Student: How does a small helical binder grip a surface crowded with carboxylates, with only scattered nonpolar patches? Water already solvates those charges well. The target is an EfeO-type cupredoxin-like domain-containing protein from Pseudomonadota.

Target sequence: MKRLLSIALLSFAATTAFAAADEFTLTIKDHAFEPKEITIPAGKKIKLLVVNKDATPAEFESKPLGREKVIAGNSTGTVNIGPLKPGRYPFVEEYHENDAAAQGTIVVK

Starting minibinder: DNNDDDLTPEEQKEILKQAIVHDLKKYFGERPARIFKRIYERYKDQPGFLEVMKNIHAFLKMVRKAAQ

Here is the predicted structure of the unmutated complex.
């Protein structure tokens, strides 16, 4: 009984490393965002981690959020956003802003 | 919240240096990028140099948009 609970706790701890309630991750690889769309809660301060897996610099940019952040190659940048009203907030990787893969949306509900 | 930048001025300068060097190489060639690296080493500790770098980055962003 106790050993089965310990195994489940270790598994749960591994999966919870992905999702703090007010912390969300975007990854840039091959100049593309993954995921292209994330949903975040309205009315809360949100920490957005932008992980640049490319060797060249990238720039997270969102005009409706009023945010732009240069992220060095192979580095993570933090973009603090909110509190936001419900809505759709597009963002781009500015170096490739005309490429659909380099575009994304934050949905606030 | 305009005060949520987690980076020291020194860290900001290093990140901007990488972006500026990359853009200068891409749009103007190796020699302007090398010249900027020498300018950076000479002036990185001078008051106001971070603001100069932000302006250079803003100009290079205009170059990127025009080239796309």
């Amino acid at each position: 009984m106790k050993r089965l609970l310990s195994i489940a706790l270790l598994s749960f701890a591994a999966t919870t490393a992905f999702a703090a309630a007010d912390e969300f991750t975007l990854t840039i690889k091959d100049h593309a965002f993954e995921p292209k769309e994330i949903t975040i809660p309205a009315g809360k301060k949100i920490k957005l981690l932008v992980v640049n897996k490319d060797a060249t610099p990238a720039e997270f940019e969102s005009k409706p959020l009023g945010r732009e952040k240069v992220i060095a190659g192979n580095s993570t940048g933090t973009v603090n956003i909110g509190p936001l009203k419900p809505g759709r907030y597009p963002f781009v990787e500015e170096y490739h802003e005309n490429d659909a893969a380099a575009q994304g949306t934050i949905v606030v509900k | 919240d305009n005060n949520d930048d987690d980076l020291t001025p020194e860290e900001q300068k290093e990140i901007l240096k990488q972006a500026i060097v990359h853009d200068l190489k891409k749009y103007f060639g190796e020699r302007p990028a090398r010249i900027f690296k020498r300018i950076y080493e000479r002036y990185k500790d001078q008051p106001g140099f971070l603001e100069v770098m932000k302006n250079i980055h803003a100009f290079l962003k205009m170059v990127r948009k025009a080239a796309q």

Tutor: Its contacts must repay the cost of displacing that water. All structures and changes in binding here come from computation, not measurement. Each variant is compared with its parent, the best design so far.

Student: What does A19I do in the binder's first helix?

Tutor: It ranks lower. Alanine rests against target P57, while the isoleucine variant cannot be placed reliably. The branched side chain may be too bulky, but that is only an inference.

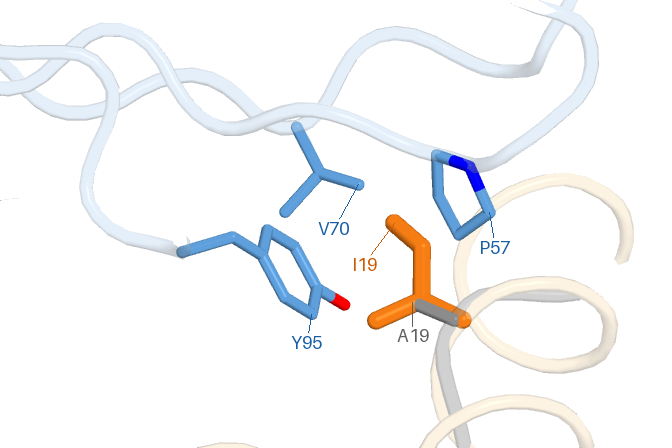
A19I overlaid on the parent's pose, with the old side chain gray, the new one orange and target P57, V70 and Y95 blue. Throughout, dashed lines are the polar contacts of just the one model drawn; the discussion ignores those that don't recur across predictions.

Student: And Q68R, at the C-terminus?

Tutor: It comes out ahead in the prediction and becomes the parent. Arginine keeps glutamine's hydrogen bond to the backbone of target E94 and adds salt bridges to E94 and E97. A long cation seems well suited to this acidic loop.

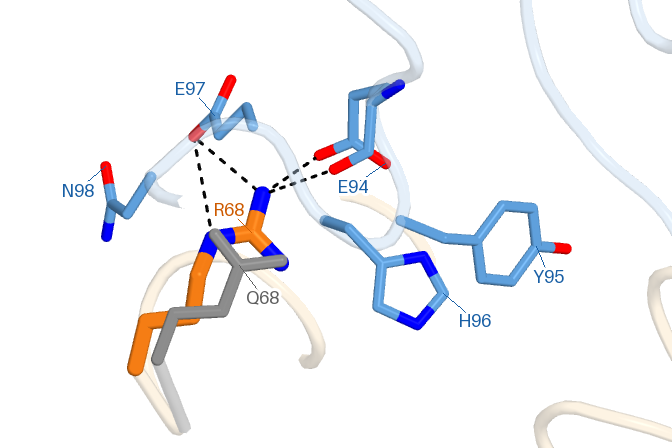
Q68R beside target E94 and E97.

Student: What about Q18E with H22Y, in the first helix?

Tutor: The pair ranks higher and is carried forward. Position 18 still touches target A72 and hydrogen-bonds to the G73 backbone, and position 22 still lies against target T56, P57 and Y95. Binder R64 loses its hydrogen bond to Y95. The larger ring may cover that patch better, but neither substitution can be credited alone.

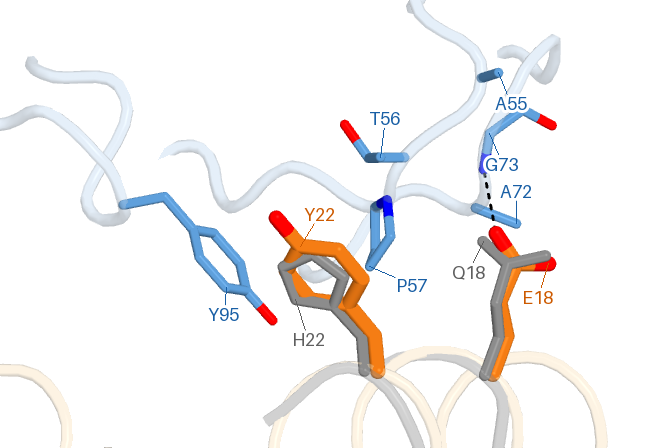
Q18E and H22Y with target T56, P57, A72, G73 and Y95.

Student: Suppose E18R reverses that charge?

Tutor: The predicted effect is negative. Arginine only grazes target A72 and loses the G73 bond, while binder D23 loses its hydrogen bond to target Y95, though R64 regains one. Unlike glutamate, arginine's side chain cannot accept a hydrogen bond, which may matter here.

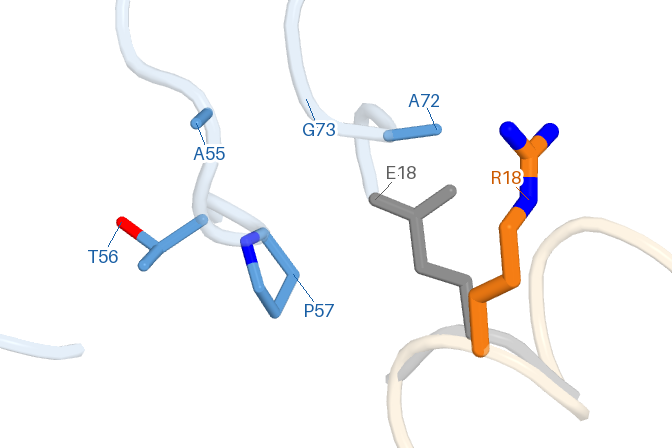
E18R near target A72 and G73.

Student: How does K61H fare in the third helix?

Tutor: It is predicted to impair binding. Lysine forms salt bridges with target E59, E61 and E68. Histidine, shorter and mostly neutral, stays against target E94 but replaces those bridges with a hydrogen bond to E61.

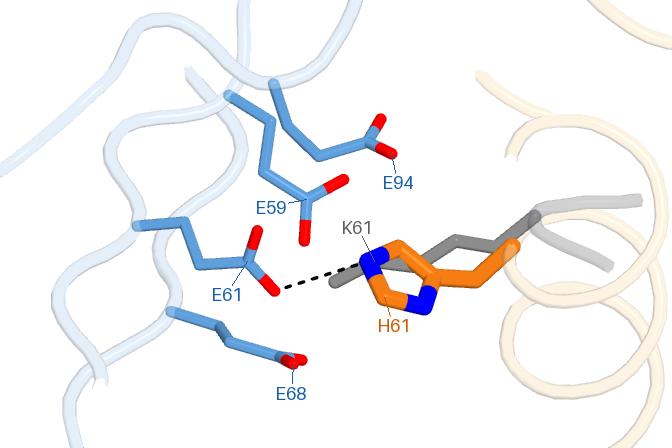
K61H among target E59, E61, E68 and E94.

Student: And N3I, in the N-terminal loop?

Tutor: It ranks about level, so the parent stays. Asparagine's contacts with target R67, K69, V79 and N80 give way to a light brush with E68 and K69. New backbone hydrogen bonds from binder D1 and N2 to target E68 may compensate.

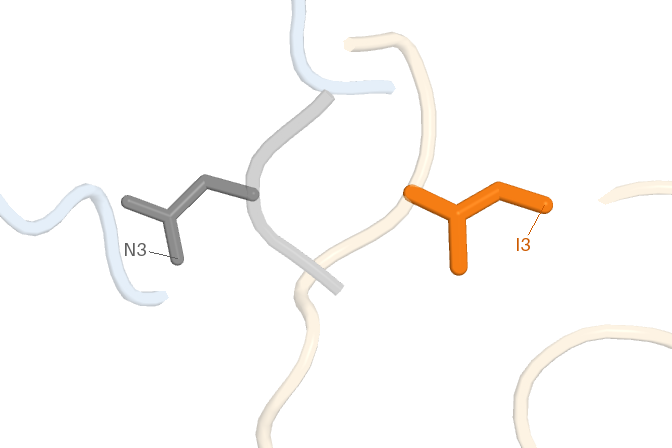
N3I, with the parent overlaid on the variant's pose.

Student: What happens with Y22V?

Tutor: It falls far behind in the prediction. Valine reaches target P57 but not T56 or Y95, and binder D23 also loses its hold on Y95. This patch appears to need a broad ring.

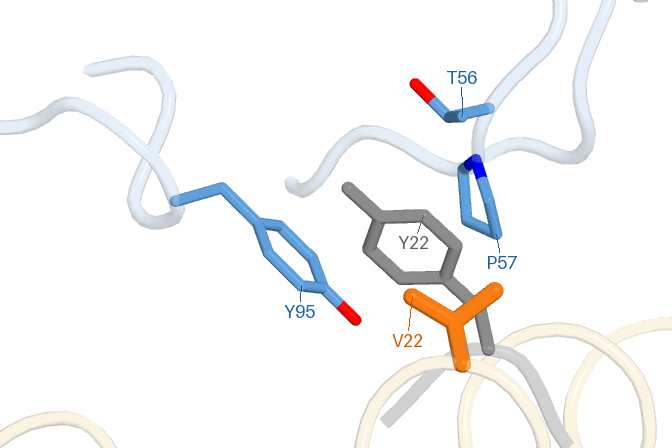
Y22V facing target T56, P57 and Y95.

Student: What if R68Q restores the glutamine?

Tutor: That variant ranks lower. Glutamine hydrogen-bonds to the target backbone at E94 and Y95, but the salt bridges disappear, supporting the case for positive charge here.

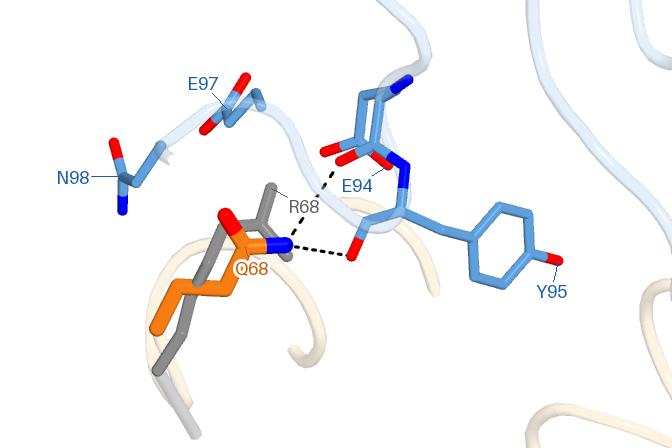
R68Q beside target E94, Y95 and E97.

Student: And D4N, Y43E and R68Q together?

Tutor: The predicted effect is strongly negative. Position 68 again loses its salt bridges, and position 4 gives up its bridge to target K69. Position 43, in the second helix, has no lasting target contact either way. The extra cost cannot be apportioned between D4N and Y43E.

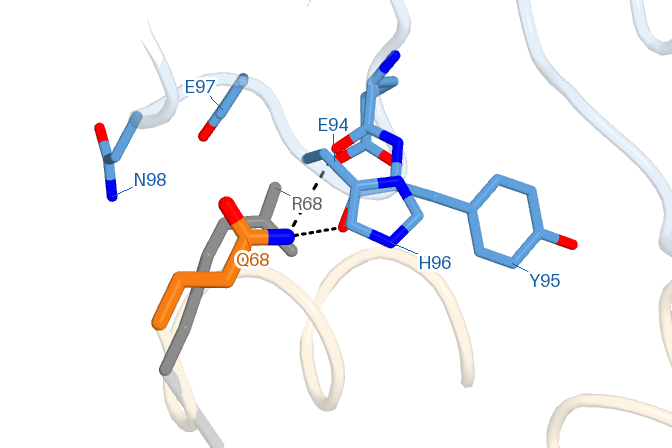
R68Q in the combined variant, with target E94 and E97.

Student: How about E18D with R68N?

Tutor: This variant ranks far lower. Aspartate loses the contacts with target A72 and G73, and asparagine merely skims the loop around target E94 and E97. Both side chains are shorter, so lost reach probably adds to the lost charge at 68.

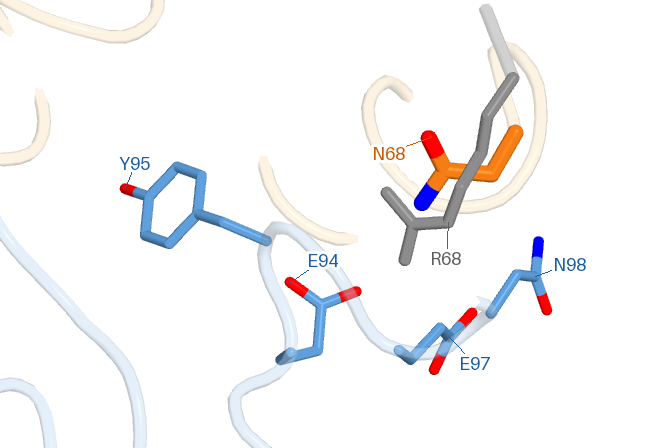
R68N near target E94, Y95, E97 and N98.

Student: What does K61Q do?

Tutor: It is predicted to impair binding severely. Glutamine hydrogen-bonds to target E59 and E68 but forms no salt bridges. As with histidine, polarity seems a poor replacement for charge in this cluster.

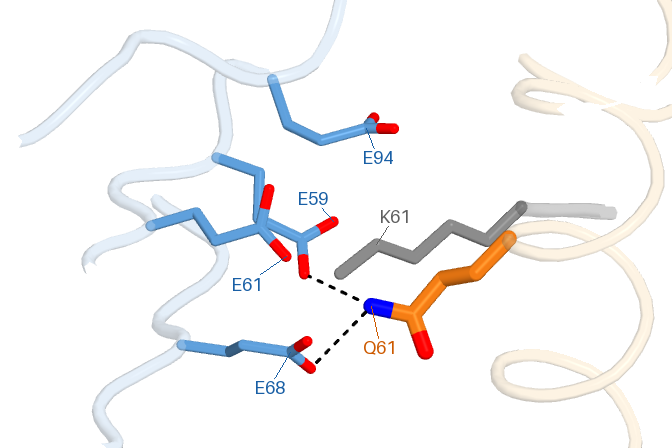
K61Q among target E59, E61, E68 and E94.

Student: And L7D, in the N-terminal loop?

Tutor: The predicted effect is positive, making this the parent. Leucine hardly meets target K69, whereas aspartate forms a salt bridge with it. Binder D5 also pairs with K69, and D6 with target K47, although binder N3 loses its contacts. An acidic loop plausibly complements these lysines.

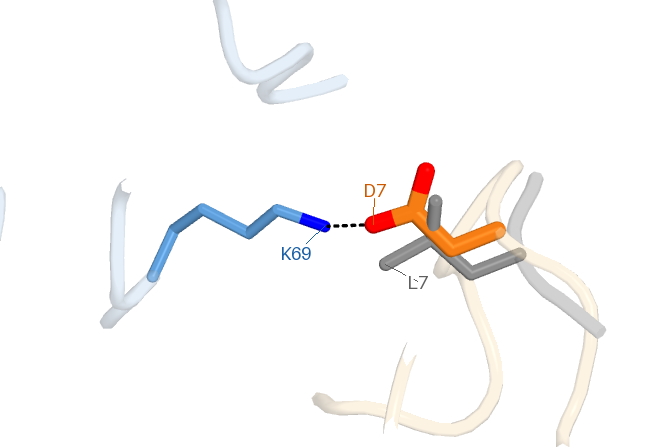
L7D beside target K69.

Student: What about D4N alone?

Tutor: The ranking is essentially unchanged, and the substitution is not kept. A salt bridge to target R67 is traded for packing against R67 and N80 and a hydrogen bond to the N80 backbone, apparently an even exchange.

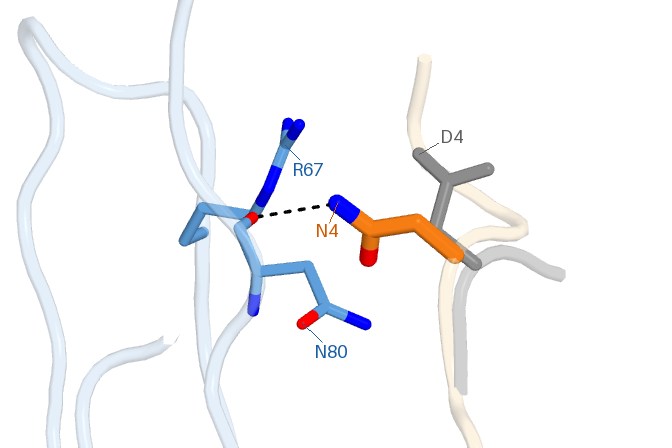
D4N with target R67 and N80.

Student: How does R64L fare in the third helix?

Tutor: It comes out far behind in the prediction. Leucine still touches target Y95 but cannot bridge to E59 and E94. Binder H57 also loses its bond to target E59, and K61 its bridge to target E61, suggesting that arginine supports a wider polar network.

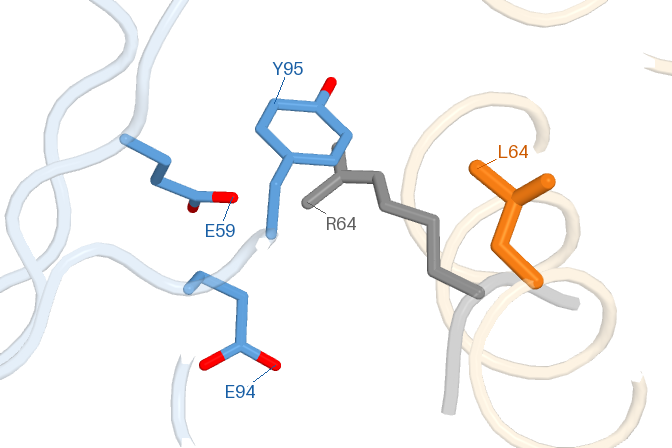
R64L near target E59, E94 and Y95.

Student: What of N3I, D4N and I35L together?

Tutor: They are predicted to improve binding and are carried forward. Position 3, previously without a stable contact, now rests against target E68 and V70. Position 4 leaves target R67 and N80 to hydrogen-bond with the backbone of E68 and V70. Position 35, in the second helix, stays off the interface. N3I, on an earlier parent, and D4N were each neutral alone, so they may cooperate, but I35L could also contribute.

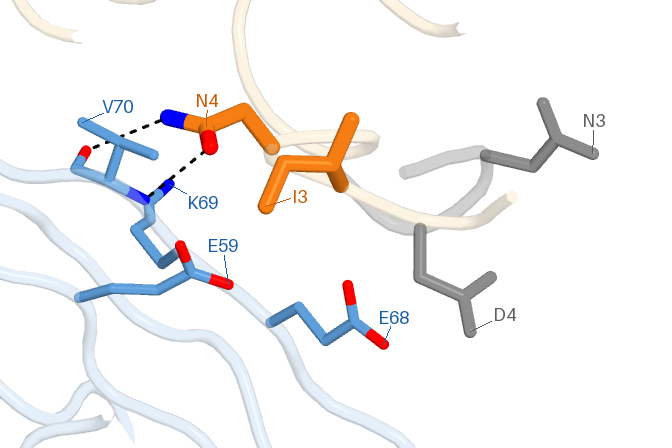
N3I and D4N near target E68, K69 and V70, with the parent overlaid on the variant's pose.

Student: And N4M with H57N?

Tutor: The pair ranks lower. Methionine loses the bonds to the target strand and only brushes R67, while binder I3 loses its packing. In the third helix, asparagine lacks histidine's hydrogen bond to target E59 and scarcely reaches V70. Either substitution could be responsible.

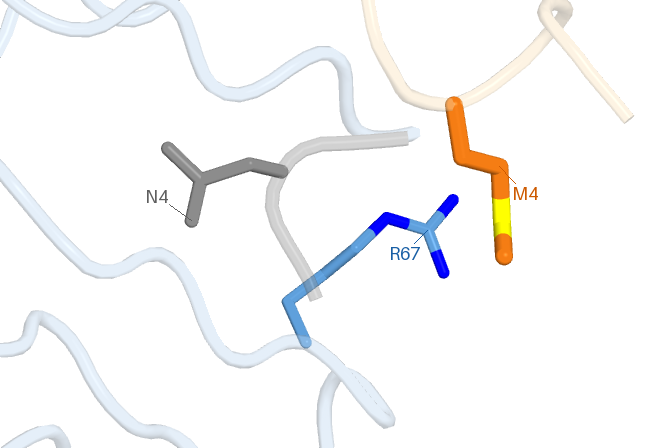
N4M near target R67, with the parent overlaid on the variant's pose.

Student: Which design is best overall?

Tutor: The one carrying N3I, D4N, L7D, Q18E, H22Y, I35L and Q68R. It ranks far higher than the start, and its interface is confidently predicted.

Final sequence: DNINDDDTPEEQKEILKEAIVYDLKKYFGERPARLFKRIYERYKDQPGFLEVMKNIHAFLKMVRKAAR

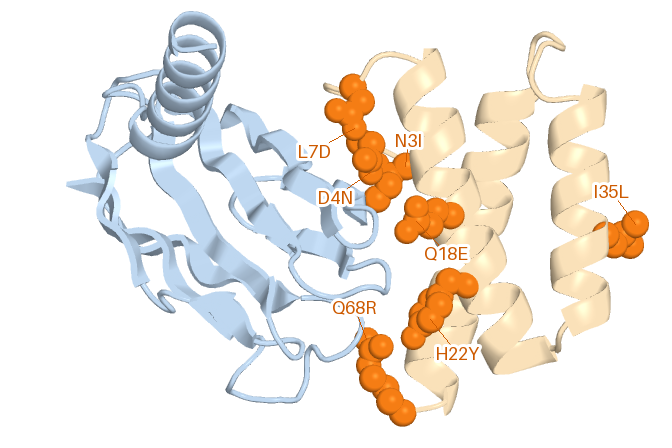
The final complex, with the target pale blue, the binder pale orange and side chains that differ from the start as orange spheres.

Student: So what does this target want from a binder?

Tutor: The predictions favor long cations facing its glutamates: binder K61, R64 and R68. Binder K65 and H57 join that network, though neither is tested alone. On the first helix, they favor a broad ring at 22 over target T56, P57 and Y95, and a hydrogen-bond acceptor at 18 long enough to reach target G73. In the N-terminal loop, they favor aspartate at 7 for target K69, with binder I3 and N4 along the same strand, a pairing supported only in combination.

They disfavor neutral replacements at binder 61, 64 and 68, a small side chain at 22, arginine at 18 and, less certainly, added bulk at 19.